Designing a minibinder for a bacterial N-acetyltransferase domain

An aspartate on a surface loop is the most distinctive residue of this site, offering a negative charge beside small, nonpolar neighbors. The target is a bacterial N-acetyltransferase domain-containing protein, and the binder is a helical minibinder of 91 residues.

Target sequence: MIKIRAAKPADANQIAAIYAPYVAASAVSFETDPPNAQSMRGRMAKAADRYPWLVATSEDADVVLGYAYANSFRDRPAYHWTVETSIYVAGDLQRQGVGRLLYSALIATLRAQDYVQAIAALAMPNEHTISLHESLGFRRAGMFREVGYKHGQWRDIGFWQLELTDSASPPPNPKPFSEVGVVGPY

Starting binder sequence: MDKKAKKLVEKSYEKLVKIFEKFSKEKIINEKELKKDIAKILSKLSAKNALKLLKLYNERKEPFMEKNPIAANSMAVAMFQIVQELKKKEQ

Structure prediction before any mutation:
Amino acid sequence: MIKIRAAKPADANQIAAIYAPYVAASAVSFETDPPNAQSMRGRMAKAADRYPWLVATSEDADVVLGYAYANSFRDRPAYHWTVETSIYVAGDLQRQGVGRLLYSALIATLRAQDYVQAIAALAMPNEHTISLHESLGFRRAGMFREVGYKHGQWRDIGFWQLELTDSASPPPNPKPFSEVGVVGPY
Amino acid sequence: MDKKAKKLVEKSYEKLVKIFEKFSKEKIINEKELKKDIAKILSKLSAKNALKLLKLYNERKEPFMEKNPIAANSMAVAMFQIVQELKKKEQ
């Protein structure tokens, strides 16, 4: 019933609509002004062929139920094989397995691209999101205390890490997303 | 195609437009109230016709997404959930 596919530019308006409540009504995102569809399309385009953007859709109606993506962890070249991952699910669907299915596909895709490490930055407290990440094999890597200020409060950020592939020496360059495609559903 | 089912879906779509107009004026969307209003329309339909209605809404979504993207998307997600509930009842 749920299909996982690569995001298309036309998905940007539904993606922005999913993300906006997380920005406006919570501290889950450290952004303060929700991006509109045009800005979101720009972010998706910046991933180019390096980083996957995936959507979970209703198979029959192509309603976007959630999205997940990777981007660079840090800009310096030595970080080339490490990605930062993010996932957002439409509000009421958070408990219905959409997040696990979507993130599993993202992880499988990143592995097929030969990325080595995935890092997730989690605004704290967030027990549900931590549980999701740990169920997928992420483990806590660190905590920065009171590094973000939002909604009148200082916020902690925790980092969870997943080993995607064994580290070759030298590592092969990550494959383009277009070469591997979406890996799944499984 | 069944002309009677098509007319029912089009009538139901006009009711969805009214729901959108109601919630598009609100600064903060009451998701529970929205889903309740959507359910009143979809629960009178078979799962098949409710799915056709969701597809029709999604095909015509652009003006709604321009006006209030959060309300427009919340409607689509609510309809998806209710279609799933209707399919389970009919199994």

All structures here are models, and every gain, loss or tie is a computed estimate, not a measurement.

The aspartate is target D60. At the start, the binder's third helix lies against the target loop containing D60, A61 and V63 and reaches target N13 and Q14. Its fourth helix touches target A17, A20, S58, V63, L65, A90 and L93, and forms a salt bridge from binder K87 to target D60. Each candidate edits the baseline, meaning the best binder so far, and is compared with it.

Candidate 1. What does K to E at position 55 do? Result: Predicted affinity decreases. Binder K55 rests against target D60 and A61, whereas the glutamate only grazes them. The edit puts a negative charge near an aspartate, so repulsion and lost packing are both plausible causes. The baseline is unchanged.

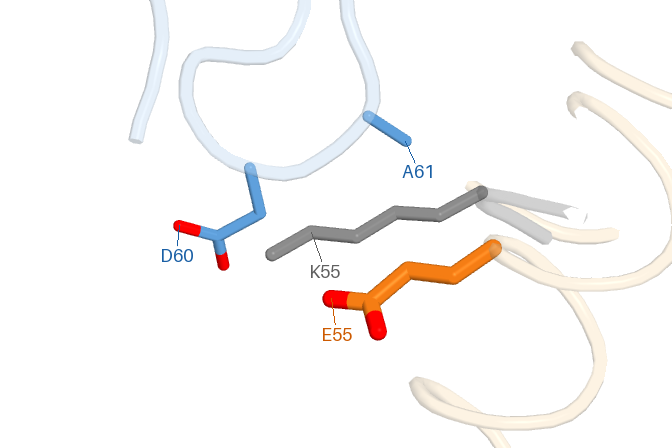
K to E at binder position 55 beside target D60 and A61, with the old side chain gray, the new one orange and target residues blue. Dashes in these pictures mark polar contacts in a single prediction; the text counts only contacts that most of the models share.

Candidate 2. How does K to E at position 55 fare together with E to D at position 62? Result: The pair comes out behind in the prediction. Binder E55 keeps contact with target A61 but not D60, and the shorter binder D62 loses the hydrogen bond to target N13. The edit at 55 is unfavorable alone, so the lost bond need not be responsible. Neither edit is kept.

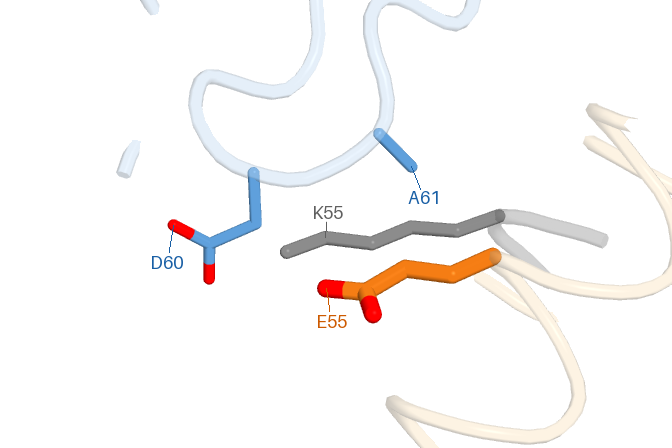
K to E at binder position 55, with target D60 and A61.

Candidate 3. What follows from K to N at position 55 with M to Q at position 65? Result: The combination is computed to be unfavorable. The short asparagine hardly reaches target D60 and A61. Binder M65 lies against target N13 and Q14, while the more polar glutamine retains only N13. Either loss of packing could matter, and both edits are dropped.

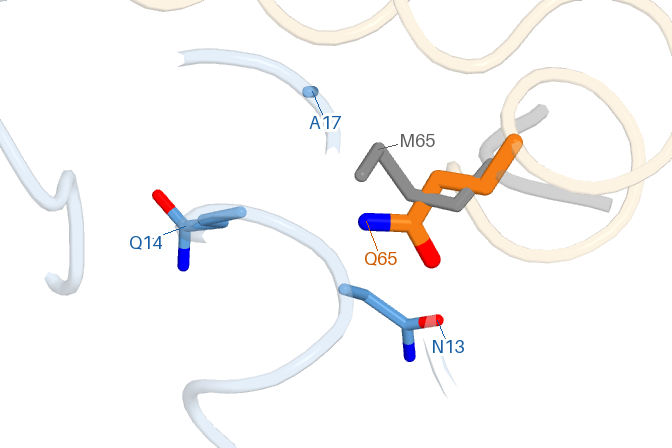
M to Q at binder position 65, with target N13, Q14 and A17.

Candidate 4. What is the effect of N to T at position 73? Result: Predicted affinity is about the same. Both side chains sit against target A17, which suggests that one short polar residue serves as well as another here. The baseline keeps N73.

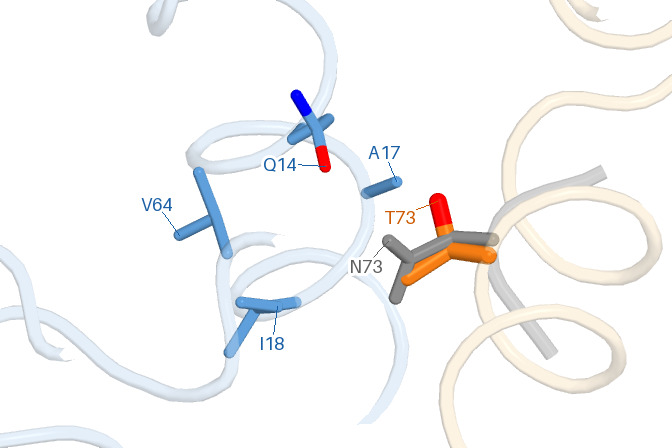
N to T at binder position 73, with target Q14, A17, I18 and V64.

Candidate 5. How does the design respond to L to S at position 54? Result: The prediction is essentially level. Binder L54 covers target A61 and V63, while serine just brushes A61. Binder N58 also loses its hydrogen bond to the backbone of target A61, but binder F80 gains contact with target I2, which may compensate. The leucine stays.

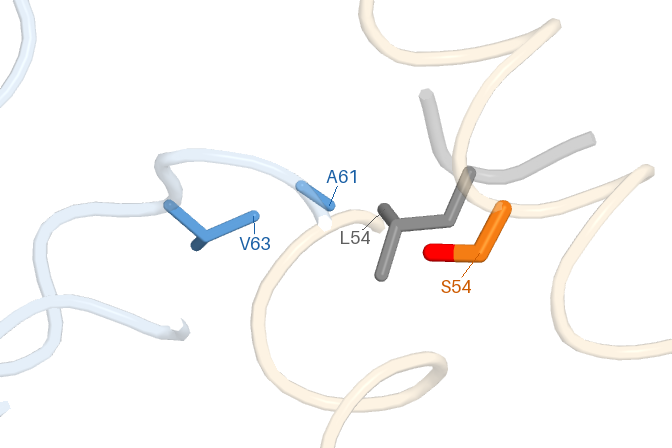
L to S at binder position 54, with target A61 and V63.

Candidate 6. What happens with E to A at position 62? Result: There is no clear predicted change. Alanine gives up the hydrogen bond to target N13 and makes no lasting contact in its place. That bond seems to be worth little, perhaps because water can satisfy both partners. The baseline retains E62.

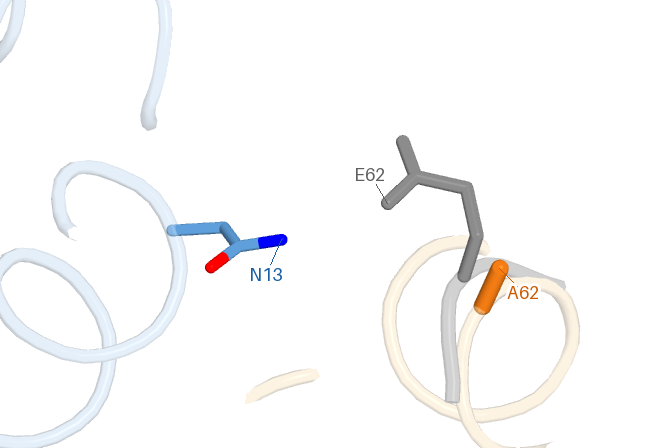
E to A at binder position 62, with target N13.

Candidate 7. What comes of E to Y at position 62 with I to A at position 70? Result: This is a predicted loss. The tyrosine has no stable partner, and the bond to target N13 disappears. Binder I70 rests on target A20, whereas alanine only skims target A17 and P21, although binder P69 now meets target A17. Since candidate 6 tolerates losing the bond, reduced nonpolar bulk at 70 is a reasonable suspect, but the tyrosine cannot be cleared. Both edits are discarded.

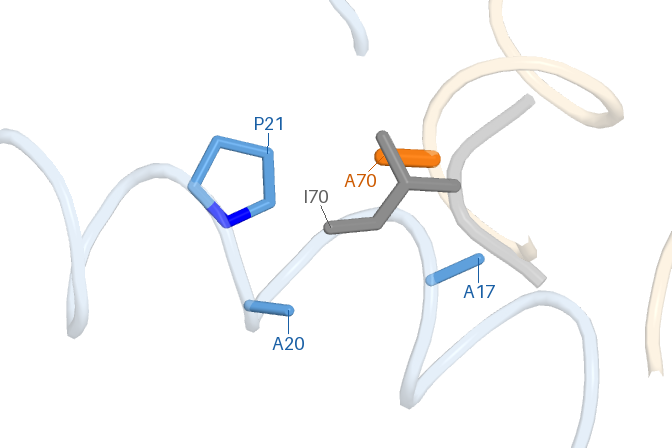
I to A at binder position 70, with target A17, A20 and P21.

Candidate 8. Where does N to M at position 58 leave the design? Result: Predicted affinity increases. Binder N58 hydrogen-bonds to the backbone of target A61, and methionine trades that bond for packing against target V63. A flexible nonpolar side chain probably suits the valine, and it sheds water more cheaply than an amide. M58 enters the baseline.

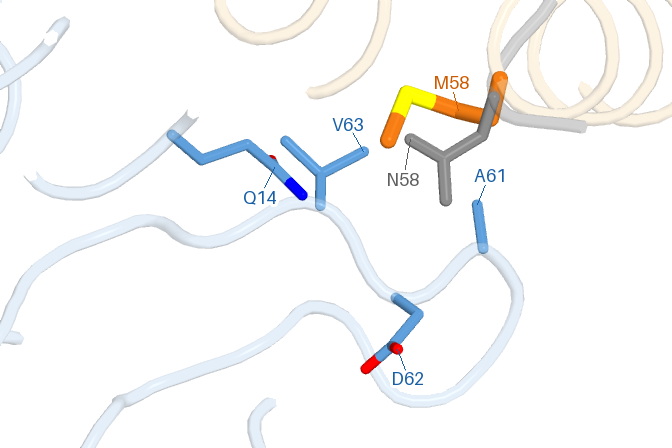
N to M at binder position 58, with target Q14, A61, D62 and V63.

Candidate 9. What do I to V at position 70 and Q to E at position 84 do together? Result: The pair comes out ahead in the prediction. In the current baseline, binder I70 touches target A20 and P21, and valine keeps only P21. Binder Q84 scarcely meets target M1, while the glutamate sits near the like charge of target D60. Binder E62 also loses its bond to target N13. These contacts do not explain the gain, and neither edit can be credited alone. Both are carried forward.

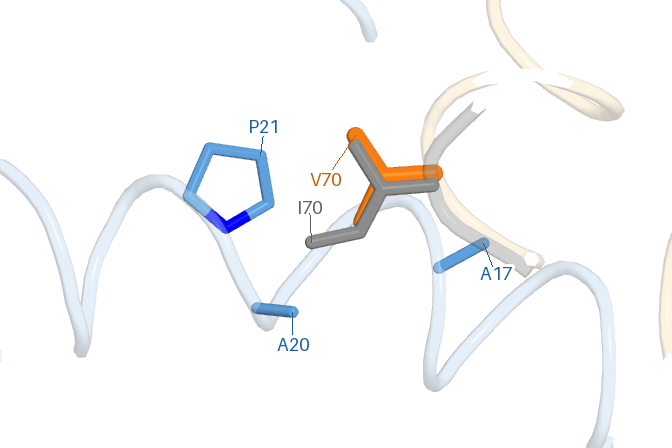
I to V at binder position 70, with target A17, A20 and P21.

Candidate 10. What is the outcome of A to V at position 76? Result: The edit brings a large predicted loss. Both residues contact target V63, but with valine, binder K55 leaves target D60 and binder M65 leaves target Q14. The extra methyl groups probably crowd a close fit and shift the binder. A76 stays.

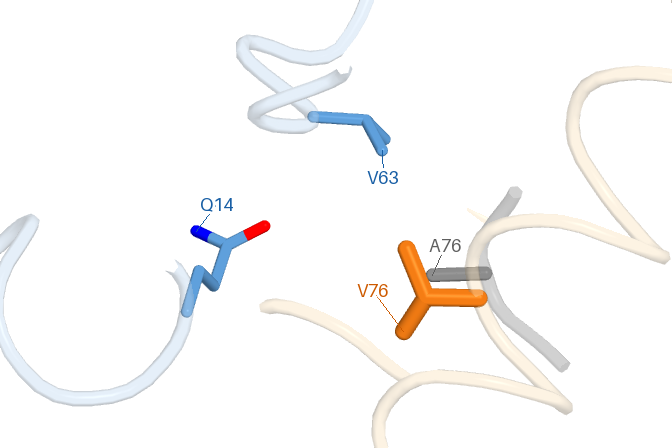
A to V at binder position 76, with target Q14 and V63.

Candidate 11. How do A to K at position 76 and F to E at position 80 fare? Result: Predicted affinity decreases sharply. In the baseline, binder A76 meets target V63, and binder F80 lies on target S58 and L65. The variant cannot be placed reliably on the target, so its contacts are unknown. Both edits bring charge to largely nonpolar contacts, and either could be disruptive. Neither is kept.

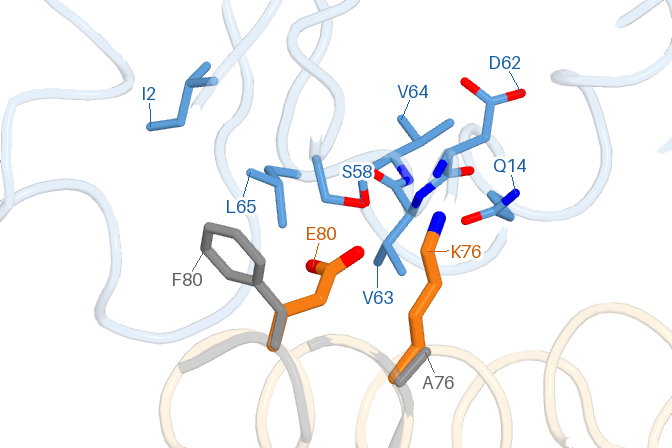
F to E at binder position 80 and A to K at position 76, laid onto the earlier design's pose, with target I2, Q14, S58, V63 and L65.

Candidate 12. What does L to R at position 54 do? Result: It is computed to be unfavorable. Arginine exchanges the leucine's packing on target A61 and V63 for a salt bridge to target D60. Meanwhile, binder K87 loses its own bridge to that aspartate, and binder K61 parts from target Q14. The new ion pair appears merely to replace an existing one while disturbing other contacts. The baseline stands.

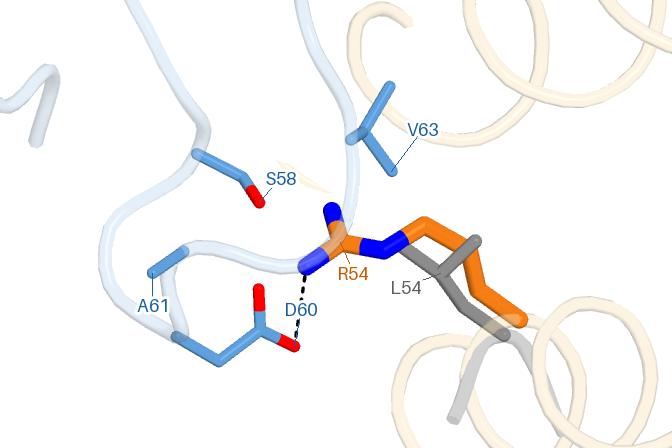
L to R at binder position 54, with target S58, D60, A61 and V63.

Candidate 13. How does L to F at position 54 compare with the baseline? Result: It comes out far behind in the prediction. Phenylalanine still touches target A61 and V63, and binder M58 gains target A61, but binder A76 loses target V63. The ring may prop the helices away from the loop. Taken with serine and arginine, this suggests that position 54 tolerates shrinking better than growing. L54 is retained.

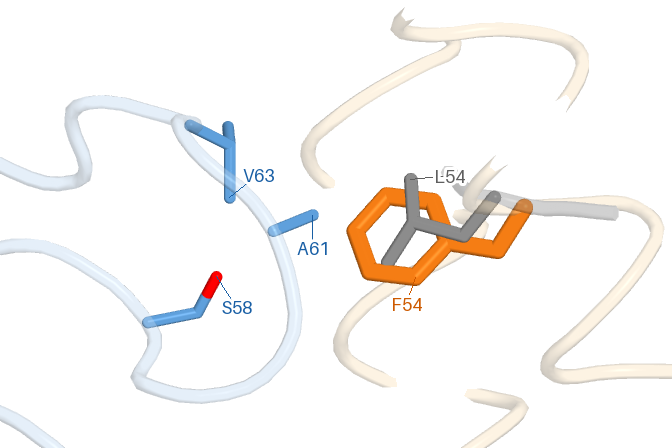
L to F at binder position 54, with target S58, A61 and V63.

Candidate 14. What follows from A to E at position 76? Result: The edit is computed to be strongly unfavorable. Alanine sits against target V63, but with glutamate the model finds no dependable binding arrangement. A larger, charged group probably has neither room nor a suitable partner there. The baseline is unchanged.

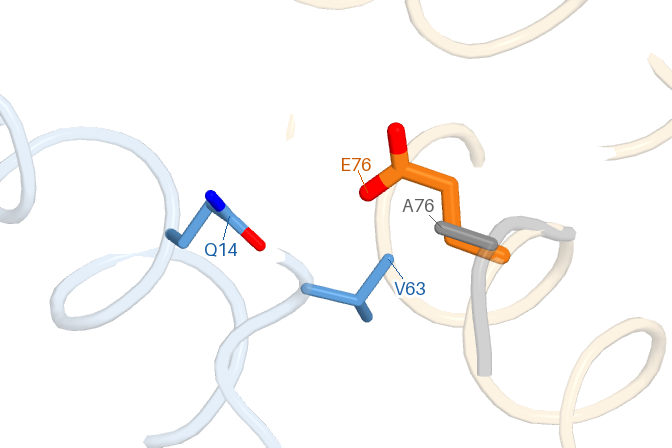
A to E at binder position 76, with target Q14 and V63.

Candidate 15. What happens with M to W at position 58 and Q to S at position 81? Result: Predicted affinity decreases greatly. Tryptophan keeps the methionine's contact with target V63 and adds Q14, while serine swaps packing on target L93 for a hydrogen bond to target Q96. Binder I28 and K35 gain target A25 and D92, respectively, but binder L54 loses target V63 and binder K61 loses target Q14. Such scattered changes suggest a shifted binder, though the cause cannot be assigned to one edit. Both are dropped.

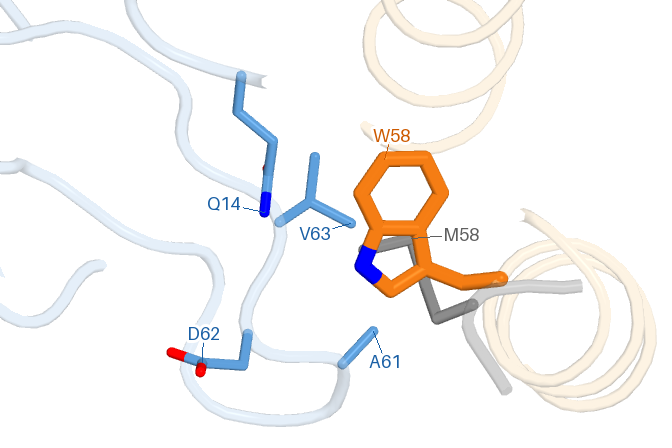
M to W at binder position 58, with target Q14, A61, D62 and V63.

Candidate 16. What is the effect of A to Y at position 76 with E to Q at position 84? Result: The predicted loss is large. The edits put a ring where binder A76 meets target V63 and remove a negative charge near target D60. The variant's placement is too uncertain to give contacts. Tyrosine is the likelier cause, given the other replacements at 76 and the presence of Q84 in earlier baselines. Neither edit is adopted.

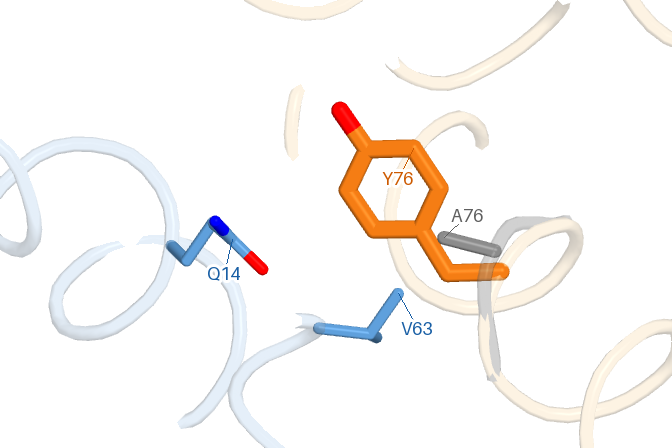
A to Y at binder position 76, with target Q14 and V63.

Candidate 17. How does the design respond to N to Q at position 73? Result: The edit is computed to be favorable. Glutamine keeps the asparagine's contact with target A17, packs against target Q14, and hydrogen-bonds both to Q14 and to the backbone of target V64. Its extra methylene apparently lets it reach partners that asparagine and threonine miss. Q73 joins the baseline.

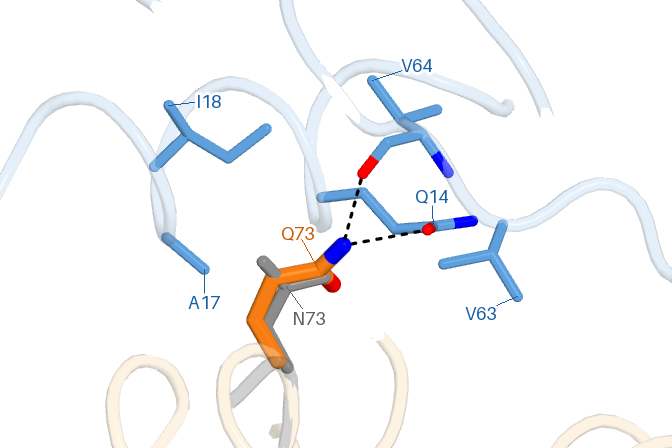
N to Q at binder position 73, with target Q14, A17, I18, V63 and V64.

Candidate 17 is the best design overall, coming out far ahead of the start in the prediction, with a confidently modelled interface. It carries N to M at position 58, I to V at position 70, N to Q at position 73 and Q to E at position 84.

Final binder sequence: MDKKAKKLVEKSYEKLVKIFEKFSKEKIINEKELKKDIAKILSKLSAKNALKLLKLYMERKEPFMEKNPVAAQSMAVAMFQIVEELKKKEQ

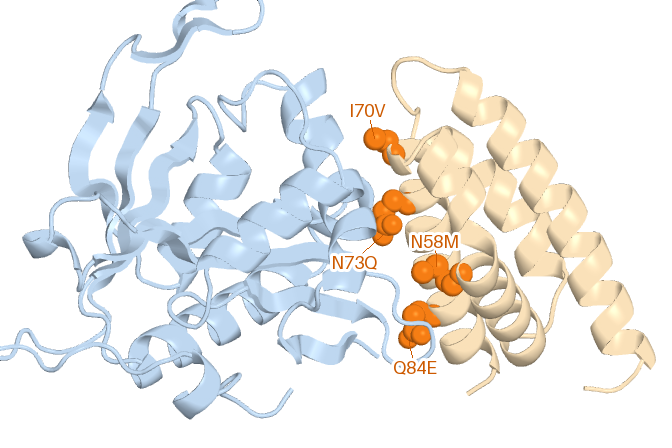
The whole final complex, with the target pale blue, the binder pale orange and the side chains that differ from the start as orange spheres.

The predictions favor a close nonpolar fit around target V63, with alanine at binder position 76, methionine at 58 and nothing larger than leucine at 54. Beside that patch, they favor glutamine at binder position 73, long enough to bond with target Q14 and the backbone of V64. Near target D60, they prefer lysine to glutamate at binder position 55, and the best design keeps binder K87 as the salt-bridge partner. Binder V70, against target P21, and binder E84, which bonds to the backbone of target M1 in the final model, are supported only as a pair.

The rest of the interface includes binder F80 on target I2, S58 and L65, binder V77 on target A90 and L93, binder Q81 on target L93, binder M65 on target N13 and Q14, binder K61 on target Q14, and binder L51 on target D60. None of these binder residues is edited alone, so their individual worth is unknown. Binder position 62 appears not to need its hydrogen bond. Above all, the predictions argue against added bulk or charge at binder position 76, large side chains at 54, and new contacts that displace the packing around target V63.